Editing a nanobody against the ribonuclease VapC

Target, VapC from Comamonadaceae: MASPRRQSSHRPPGKDGHVVLVDTHIISELMRRNPDPKVMEWFGRTPSIAVSVVTVDEIVYELSRRAMQPLRQRFDEFLVNIQILDLDYRIARRAGELRGALAAHGIVRHPSDMHIAATAQVHALTLVTRNVREFENCGIPLLNPYGG

Starting nanobody (VHH, 126 residues): QVQLVESGGGLVQAGGSLRLSCAVSGRTFRAVAMGWFRQAPGKEREFVAGISFFGLETYVADSAKGRFTISRDNAKNSVYLQMDSLKPEDTALYYCAAGVGSLDKFRPRPENYDYWGQGTQVTVSS

The two are predicted to dock like this:
Amino acid sequence: MASPRRQSSHRPPGKDGHVVLVDTHIISELMRRNPDPKVMEWFGRTPSIAVSVVTVDEIVYELSRRAMQPLRQRFDEFLVNIQILDLDYRIARRAGELRGALAAHGIVRHPSDMHIAATAQVHALTLVTRNVREFENCGIPLLNPYGG
Amino acid sequence: QVQLVESGGGLVQAGGSLRLSCAVSGRTFRAVAMGWFRQAPGKEREFVAGISFFGLETYVADSAKGRFTISRDNAKNSVYLQMDSLKPEDTALYYCAAGVGSLDKFRPRPENYDYWGQGTQVTVSS
């Protein structure tokens, strides 16, 4: 039985409709009072984005802990129109493989980062992140919208 | 194709209220900054109100402060202008406008907005 996902039976049509996976730090930047202008311009020009359920967990946790109900409502509205990618068996298994392989070489990574990396890998998506160094050994394409 | 469609205009007596809506359609951009402008006959187009994507920044022109409130619903890709305590001088064609970047880049300058609606008429009688 397939996981309960918002994803349809096929990917969005069109060449310019390619979806990118956006990490938690980028979503946090977009939700600041005065976000980085380059990140905001990238956001406006990139309508087809996805987030992992891990990012949803992290953002909703922070908004709930800080009792920021108006901003949480805005986040919920934003989520209606983007792809939310579940952490299913394939992704969990791949995340374990990535984290284990890195640890075997003395590189310790946070499980949440490896879940996001595995999500990008399984879905063949570019990961949009500021923390390029955390992901550069994970075999996925990376994009830093901060320009640097 | 990007379309902005305003609705909710009409004729109202002074002191009355109207709620304007603007629906954004199109899948080639995201309407990050949204604003309302108005233009009365024989006058220049003027900024009325603007709102950022997550609603953390809202701005209302001095002529409308305390009377007009801007809001948006990103699930419906819509922006709203609640207009209370209307005066005859609020009579104008009201336009919805959208931009792809920070609200600071756009909010008072109509020439900086990327997309515009056709406008909805608001007429306030004495």

The site was a mostly helical surface of VapC. It combined hydrophobic side chains (L30, M31, M40, F43, L71, F78) with charged ones (R33, E41, R45, R74, E77) and accessible backbone from F43 to P47. Numbering runs sequentially along each chain and follows no antibody scheme. All structures and binding outcomes here were predicted by a model, and none was measured.

In the starting binder, R30 of CDR1 hydrogen-bonded to that backbone stretch, while V32 rested on target M40 and F43. CDR2 brought F53 and F54 against the hydrophobic residues and placed L56 and E57 beside target R33. V100 of CDR3 lay against target G44 and R45, and framework residues 72 to 75 ran along the target helix bearing R74, E77 and N81.

Round 1. The variant with F29→V in CDR1 and S102→P in CDR3 was compared with the starting design, and its predicted binding was far worse. Binder F29 had only grazed target G44 and P47, and S102 had grazed target P37 and M40. The variant could not be placed reliably on VapC. Such light contacts did not explain so large a loss, and the two edits could not be separated.

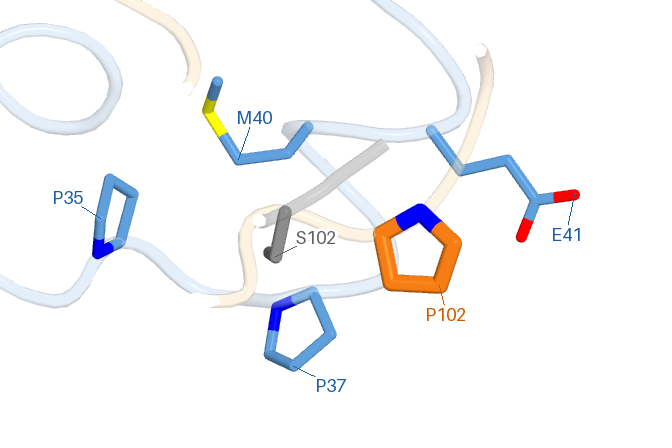
S102→P overlaid on the earlier pose near target P35, P37, M40 and E41, with the old side chain gray, the new one orange and target residues blue. Here and below, any dashes link polar atoms that lie close in one sampled model; the discussion ignores those that don't recur across predictions.

Round 2. Following R27→F in CDR1 and G55→E in CDR2, the binder was expected to hold the target far less tightly. R27 had made only glancing contact with target P47, as had G55 with target R74, and no dependable complex emerged after the edits. Glycine allows backbone angles that other residues resist, so replacing it may have distorted CDR2, although the CDR1 edit could equally have been responsible.

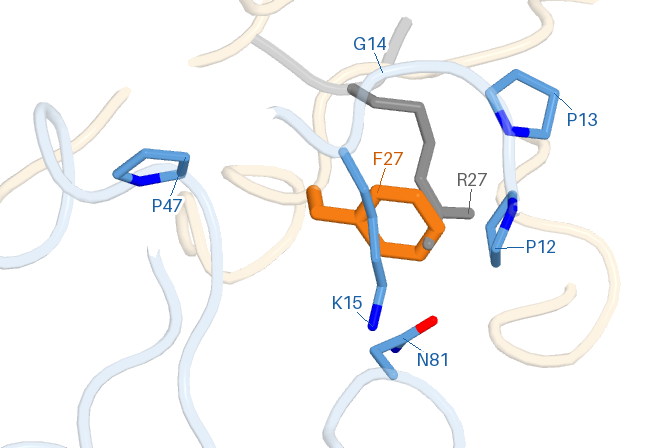
R27→F, shown with target P12 to K15, P47 and N81.

Round 3. With S102→Y and D104→N, both in CDR3, the binder underperformed the running best in the prediction. The tyrosine reached further than serine had, hydrogen-bonding to target N34 and leaning on target P35 and M40. Binder position 104 lost both its negative charge and its faint contact with target N34. The added contacts did not account for the decline, a reminder that touching more of the target need not improve a design.

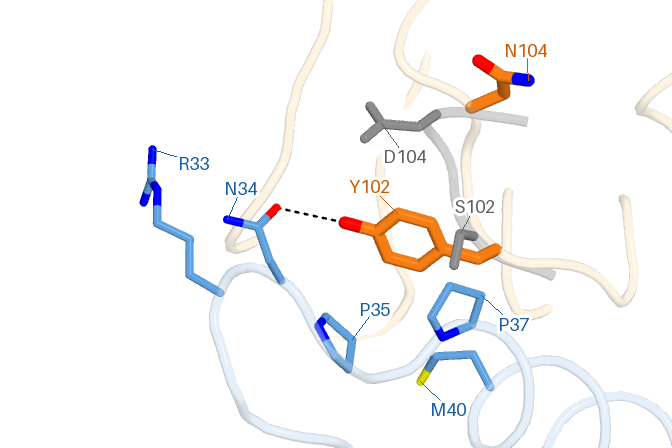
S102→Y and D104→N beside target R33, N34, P35, P37 and M40.

Round 4. The pairing of R30→Y in CDR1 with F53→Y in CDR2 was predicted to be highly detrimental to binding. R30 had hydrogen-bonded to the backbone of target F43, T46 and P47, and F53 had sat against target F43 and F78. The variant had no trustworthy binding orientation. Arginine can donate hydrogen bonds to several carbonyls at once, which tyrosine cannot, so position 30 was a plausible culprit, though it was not tested alone.

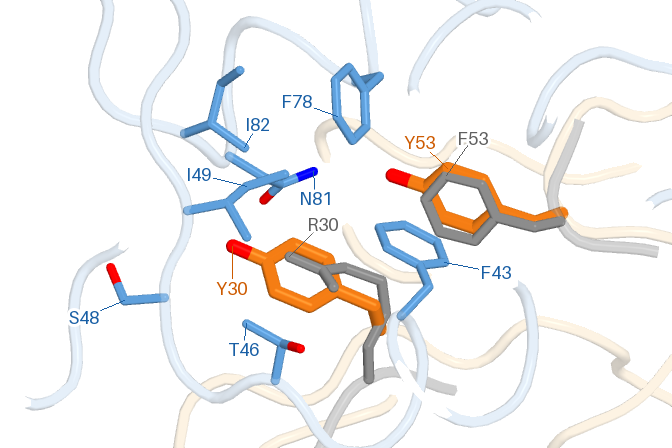
R30→Y and F53→Y among target residues including F43, T46, I49 and F78.

Round 5. The variant carrying F29→R and R30→D in CDR1 was set against the running best, and its computed binding was far worse. The model could not settle on a placement. Binder F29 had been marginal to the interface, whereas R30 had been closely engaged. Aspartate is short, negative and has no side-chain donor for backbone carbonyls, so it probably could not stand in for R30. An arginine one position earlier did not compensate.

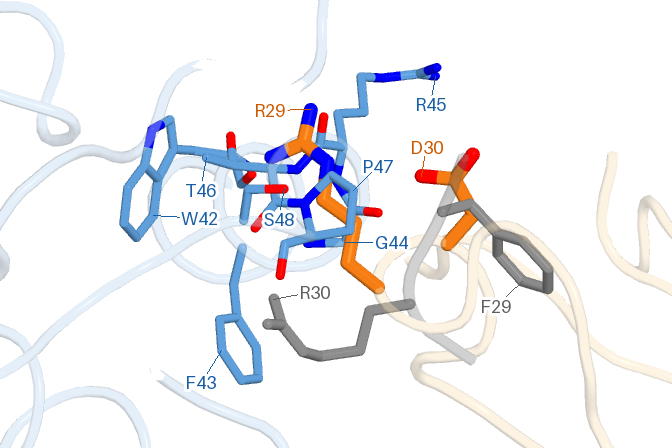
F29→R and R30→D overlaid on the earlier pose, alongside target W42 through S48.

Round 6. After the single CDR2 edit F54→D, the binder was predicted to bind far less tightly. The phenylalanine had nestled among target L30, M31, L71, R74 and F78, and without it no convincing complex formed. Aspartate might look like a partner for target R74, but the rest of this patch was hydrophobic. The likely cost was losing the ring's packing while forcing a charge away from water.

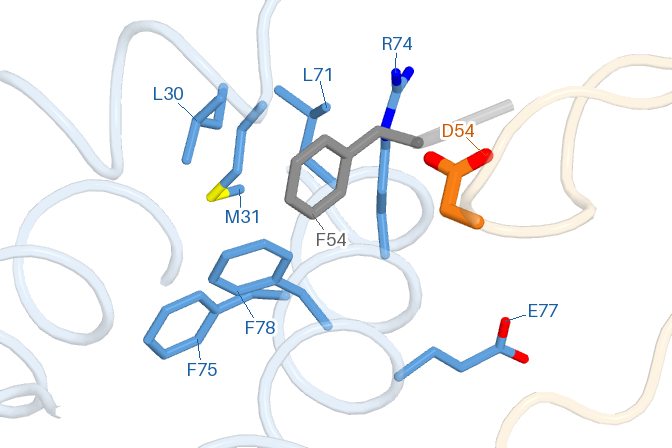
F54→D, with target L30, M31, L71, R74, F75, E77 and F78.

Round 7. With T28→M and F29→K in CDR1, the modelled binder fell far short of the running best. T28 had just brushed target P47, and F29 had brushed target G44 and P47. The variant's position on VapC was uncertain, and the old contacts offered no explanation. An effect on the loop presenting binder R30 was possible.

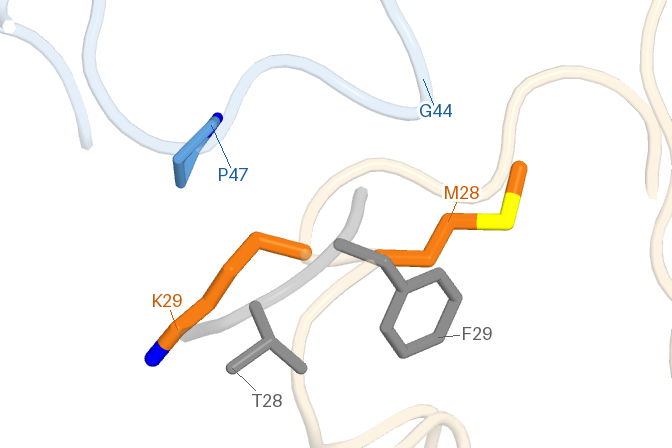
T28→M and F29→K near target G44 and P47.

Round 8. For predicted binding, T28→S together with R30→Y in CDR1 was strongly detrimental. No reliable pose remained. Trimming threonine to serine was a small change at a residue that scarcely reached target P47, so suspicion again fell on the loss of binder R30 and its bonds to the target backbone. Replacing R30 had now gone badly alongside three different partner edits.

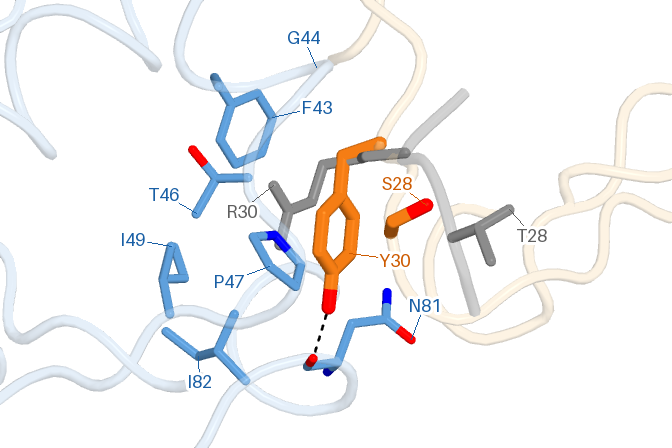
T28→S and R30→Y, with target residues including F43, G44, T46 and P47.

Round 9. The CDR2 variant with G55→F and E57→L was weighed against the running best, still the starting design, and its binding was predicted to be far worse. G55 had skimmed target R74, and E57 had lain against target R33. The model found no credible arrangement for the variant. A bulky ring in place of glycine may have strained the loop, and leucine removed a negative charge beside a target arginine. Either could have mattered.

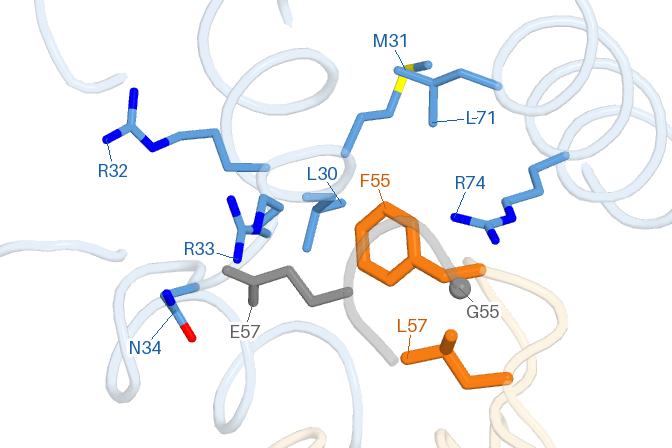
G55→F and E57→L beside target L30 through N34, L71 and R74.

Round 10. Following P108→L in CDR3, the binder was expected to bind more tightly, and it became the running best. Neither proline nor leucine made lasting contact with VapC. The differences appeared in CDR2, where binder L56 now rested against target R33 and binder E57 formed a salt bridge with that same arginine. Removing proline's backbone restraint may have let the nanobody seat itself differently, so the benefit seemed indirect.

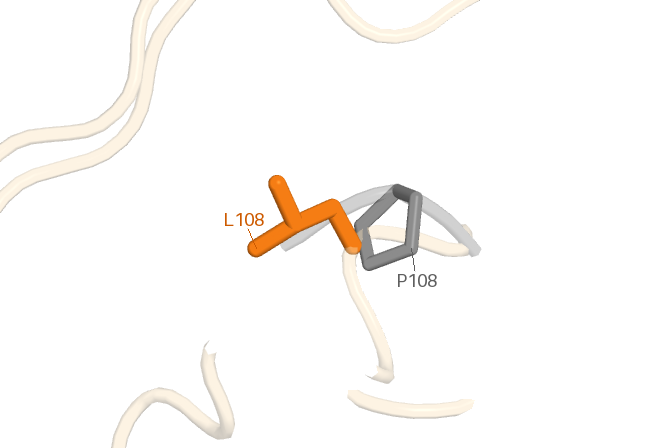
P108→L, with no target residue near enough to be drawn.

Round 11. Given F53→Y alone in CDR2, the binder performed about like the running best in the model, and F53 was kept. Tyrosine lay against target F43 and F78 just as phenylalanine had. The ring apparently did the work, and the hydroxyl was tolerated. This pointed further toward R30→Y as the problem in round 4, although that variant had lacked L108.

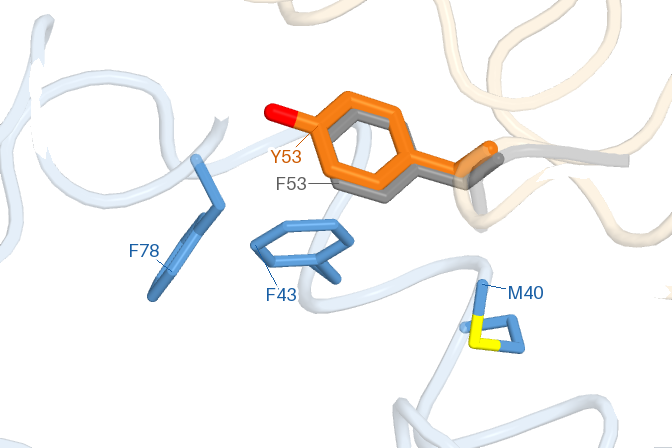
F53→Y next to target M40, F43 and F78.

Round 12. In CDR3, G101→P was computed to be very damaging to binding. Glycine had lightly touched target E41, while proline made no consistent contact. Elsewhere, binder V32 gained packing against target M40, and binder F54 lost contact with target L71. Those small shifts hardly explained the size of the drop. Proline may have ruled out a loop shape that glycine permitted.

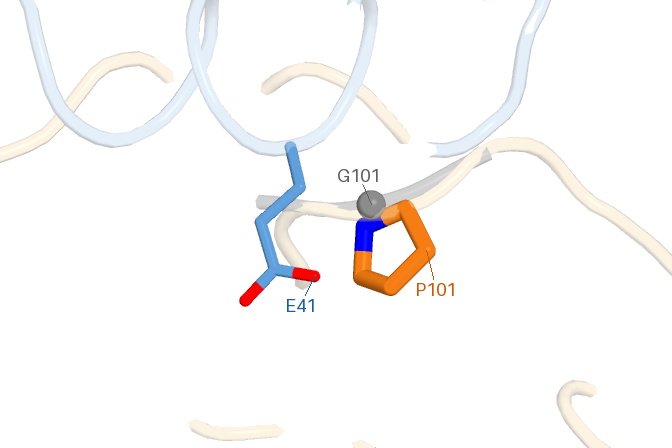
G101→P, shown with target E41.

Round 13. The variant combining F53→L and L56→M in CDR2 was compared with the running best, and its modelled binding was far worse. L53 met target M40 and F43 but no longer reached target F78. M56 kept its backbone hydrogen bond and packing with target R33 but lost target L71. Binder R30 also gave up its hydrogen bond to target F43 and its packing on target P47, while binder A75 gained a backbone bond to target E77. Both new side chains were hydrophobic, so the loss suggested that shape mattered too, at one position or both.

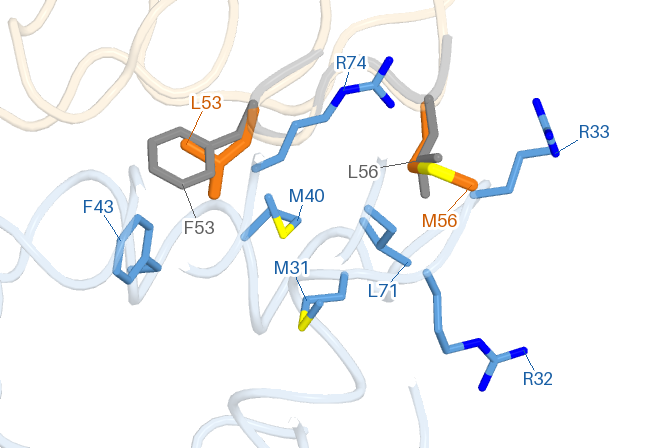
F53→L and L56→M among target M31, R32, R33, M40, F43, L71 and R74.

Round 14. After V100→R and L108→K in CDR3, the binder was predicted to bind less tightly. Valine had touched target G44 and R45, whereas arginine kept only G44. K108 stayed off the target, and binder F54 lost target L71. Repulsion from target R45 was one possible cause, but the variant had also surrendered the leucine that helped in round 10.

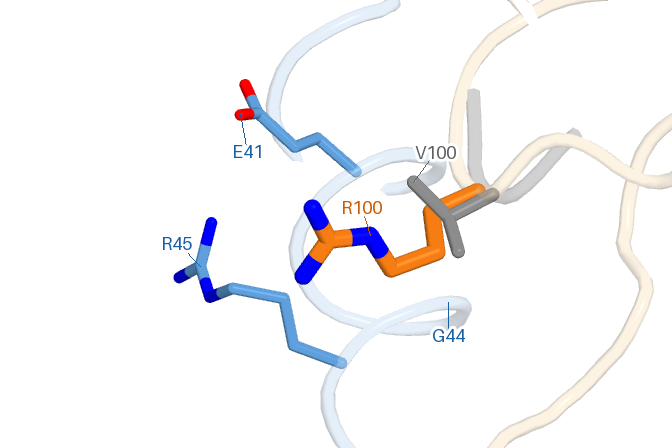
V100→R near target E41, G44 and R45.

Round 15. With F29→R in CDR1 and S102→P in CDR3, the binder outperformed the running best in the prediction, and both edits were carried forward alongside L108. Two glancing contacts became firmer: R29 lay against target R45, and P102 against target M40. Binder A75 gained a backbone bond to target E77, while binder F54 lost target L71 and binder V100 lost target R45. Proline's nonpolar ring plausibly suited methionine, and arginines can stack despite their charge, but neither edit could be credited alone. Each had appeared in a far worse variant (rounds 1 and 5), with a different partner and without L108.

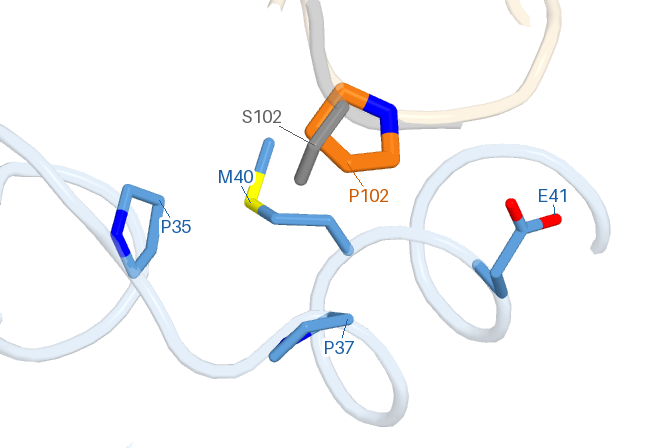
S102→P beside target P35, P37, M40 and E41.

Round 16. Together, V100→I and P102→F in CDR3 were predicted to be severely detrimental. Isoleucine touched target G44 as valine had, and phenylalanine reached target P37 as well as M40. Binder A75 lost its backbone bond to target E77. The contacts explained little of so large a fall. Extra bulk, or the loss of proline's rigidity, may have changed how the loop sat.

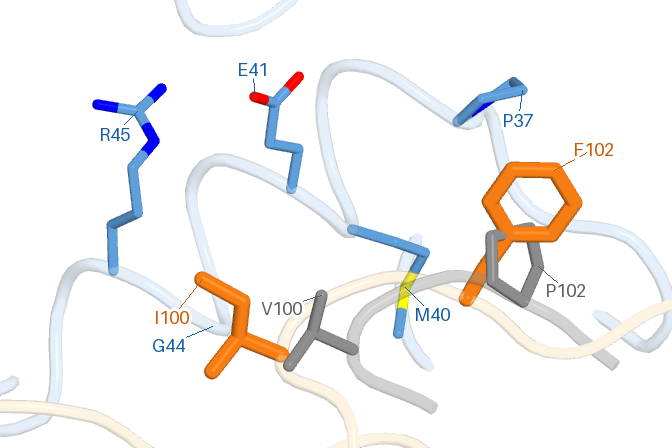
V100→I and P102→F, with target P37, M40, E41, G44 and R45.

Round 17. The CDR2 variant L56→R was tested against the running best, and its computed binding was far worse. Leucine had rested on target R33 and L71, with its backbone hydrogen-bonded to that arginine. The variant could not be positioned with confidence, so there were no new contacts to interpret. The edit brought a positive charge toward target R33 and R74, but that alone did not establish a cause.

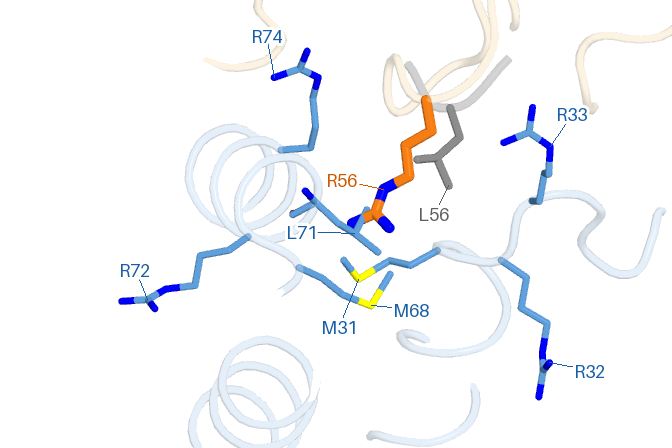
L56→R overlaid on the earlier pose, near target residues including M31, R33, L71 and R74.

Round 18. Following T28→N in CDR1 and L56→R in CDR2, the binder was expected to bind more tightly, and both edits were kept. R56 preserved leucine's contacts with target R33 and L71 and added a hydrogen bond to the backbone of target M31, despite lying near the like charges of target R33 and R74. Its long stem apparently substituted for leucine while its tip supplied a donor. N28, like threonine before it, only skimmed target R45 and P47. Yet T28→N was the sole difference from round 17. The contacts did not explain that reversal, so the gain belonged to the pair and deserved some caution.

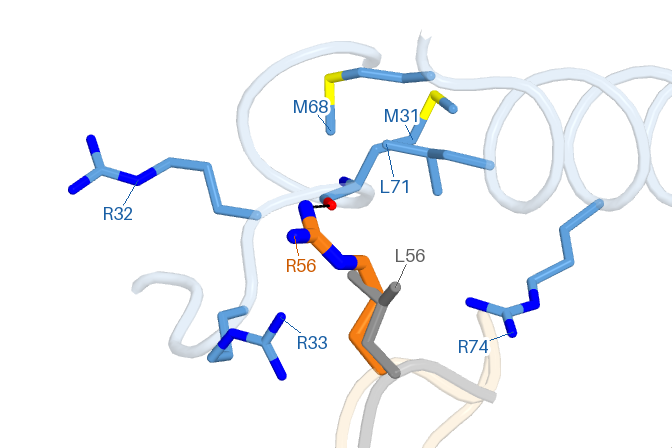
L56→R among target M31, R32, R33, M68, L71 and R74.

The round 18 design was the best overall, carrying T28→N, F29→R, L56→R, S102→P and P108→L. Its predicted binding was far better than that of the start, and its interface was modelled with confidence.

Final sequence: QVQLVESGGGLVQAGGSLRLSCAVSGRNRRAVAMGWFRQAPGKEREFVAGISFFGRETYVADSAKGRFTISRDNAKNSVYLQMDSLKPEDTALYYCAAGVGPLDKFRLRPENYDYWGQGTQVTVSS

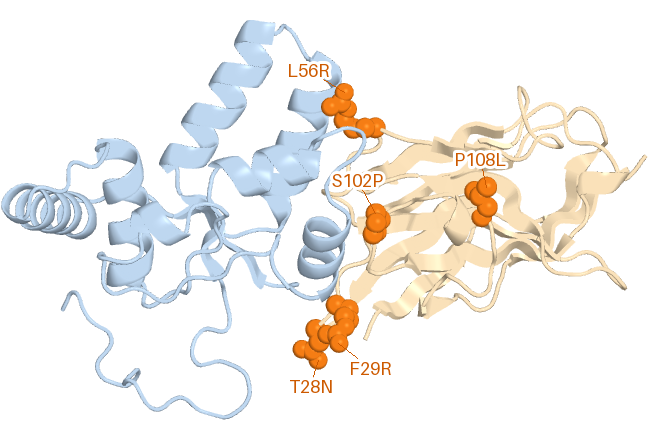
The whole final complex, with VapC pale blue, the nanobody pale orange and the side chains that differ from the start as orange spheres.

For this face of VapC, the predictions favored a binder with an aromatic core flanked by hydrogen bonds to the target backbone. The clearest case was binder F54, whose ring covered target L30, M31 and F78. Binder position 53 accepted phenylalanine or tyrosine against target F43 and F78. Arginine was favored at binder position 30, bonding to the backbone of target F43, T46 and P47, although that evidence came only from paired edits.

Around that core, the best model had binder E57 paired with target R33, R29 against target R45, and compact V100 and P102 over target G44, P37 and M40. Binder position 56 suited a side chain reaching target L71, either leucine or, only together with N28, arginine. L108 helped without steady contact. Binder V32 and the framework contacts with target E77, V80 and N81 were never edited, so their preferences remained unknown.

The predictions argued against aspartate at binder position 54, proline at 101 and replacing R30. Less specifically, they disfavored pairs that replaced G55, removed the ring at 53 or put bulkier residues at 100 and 102. Several edits fared very differently with different partners, so each is best judged in the design that will carry it.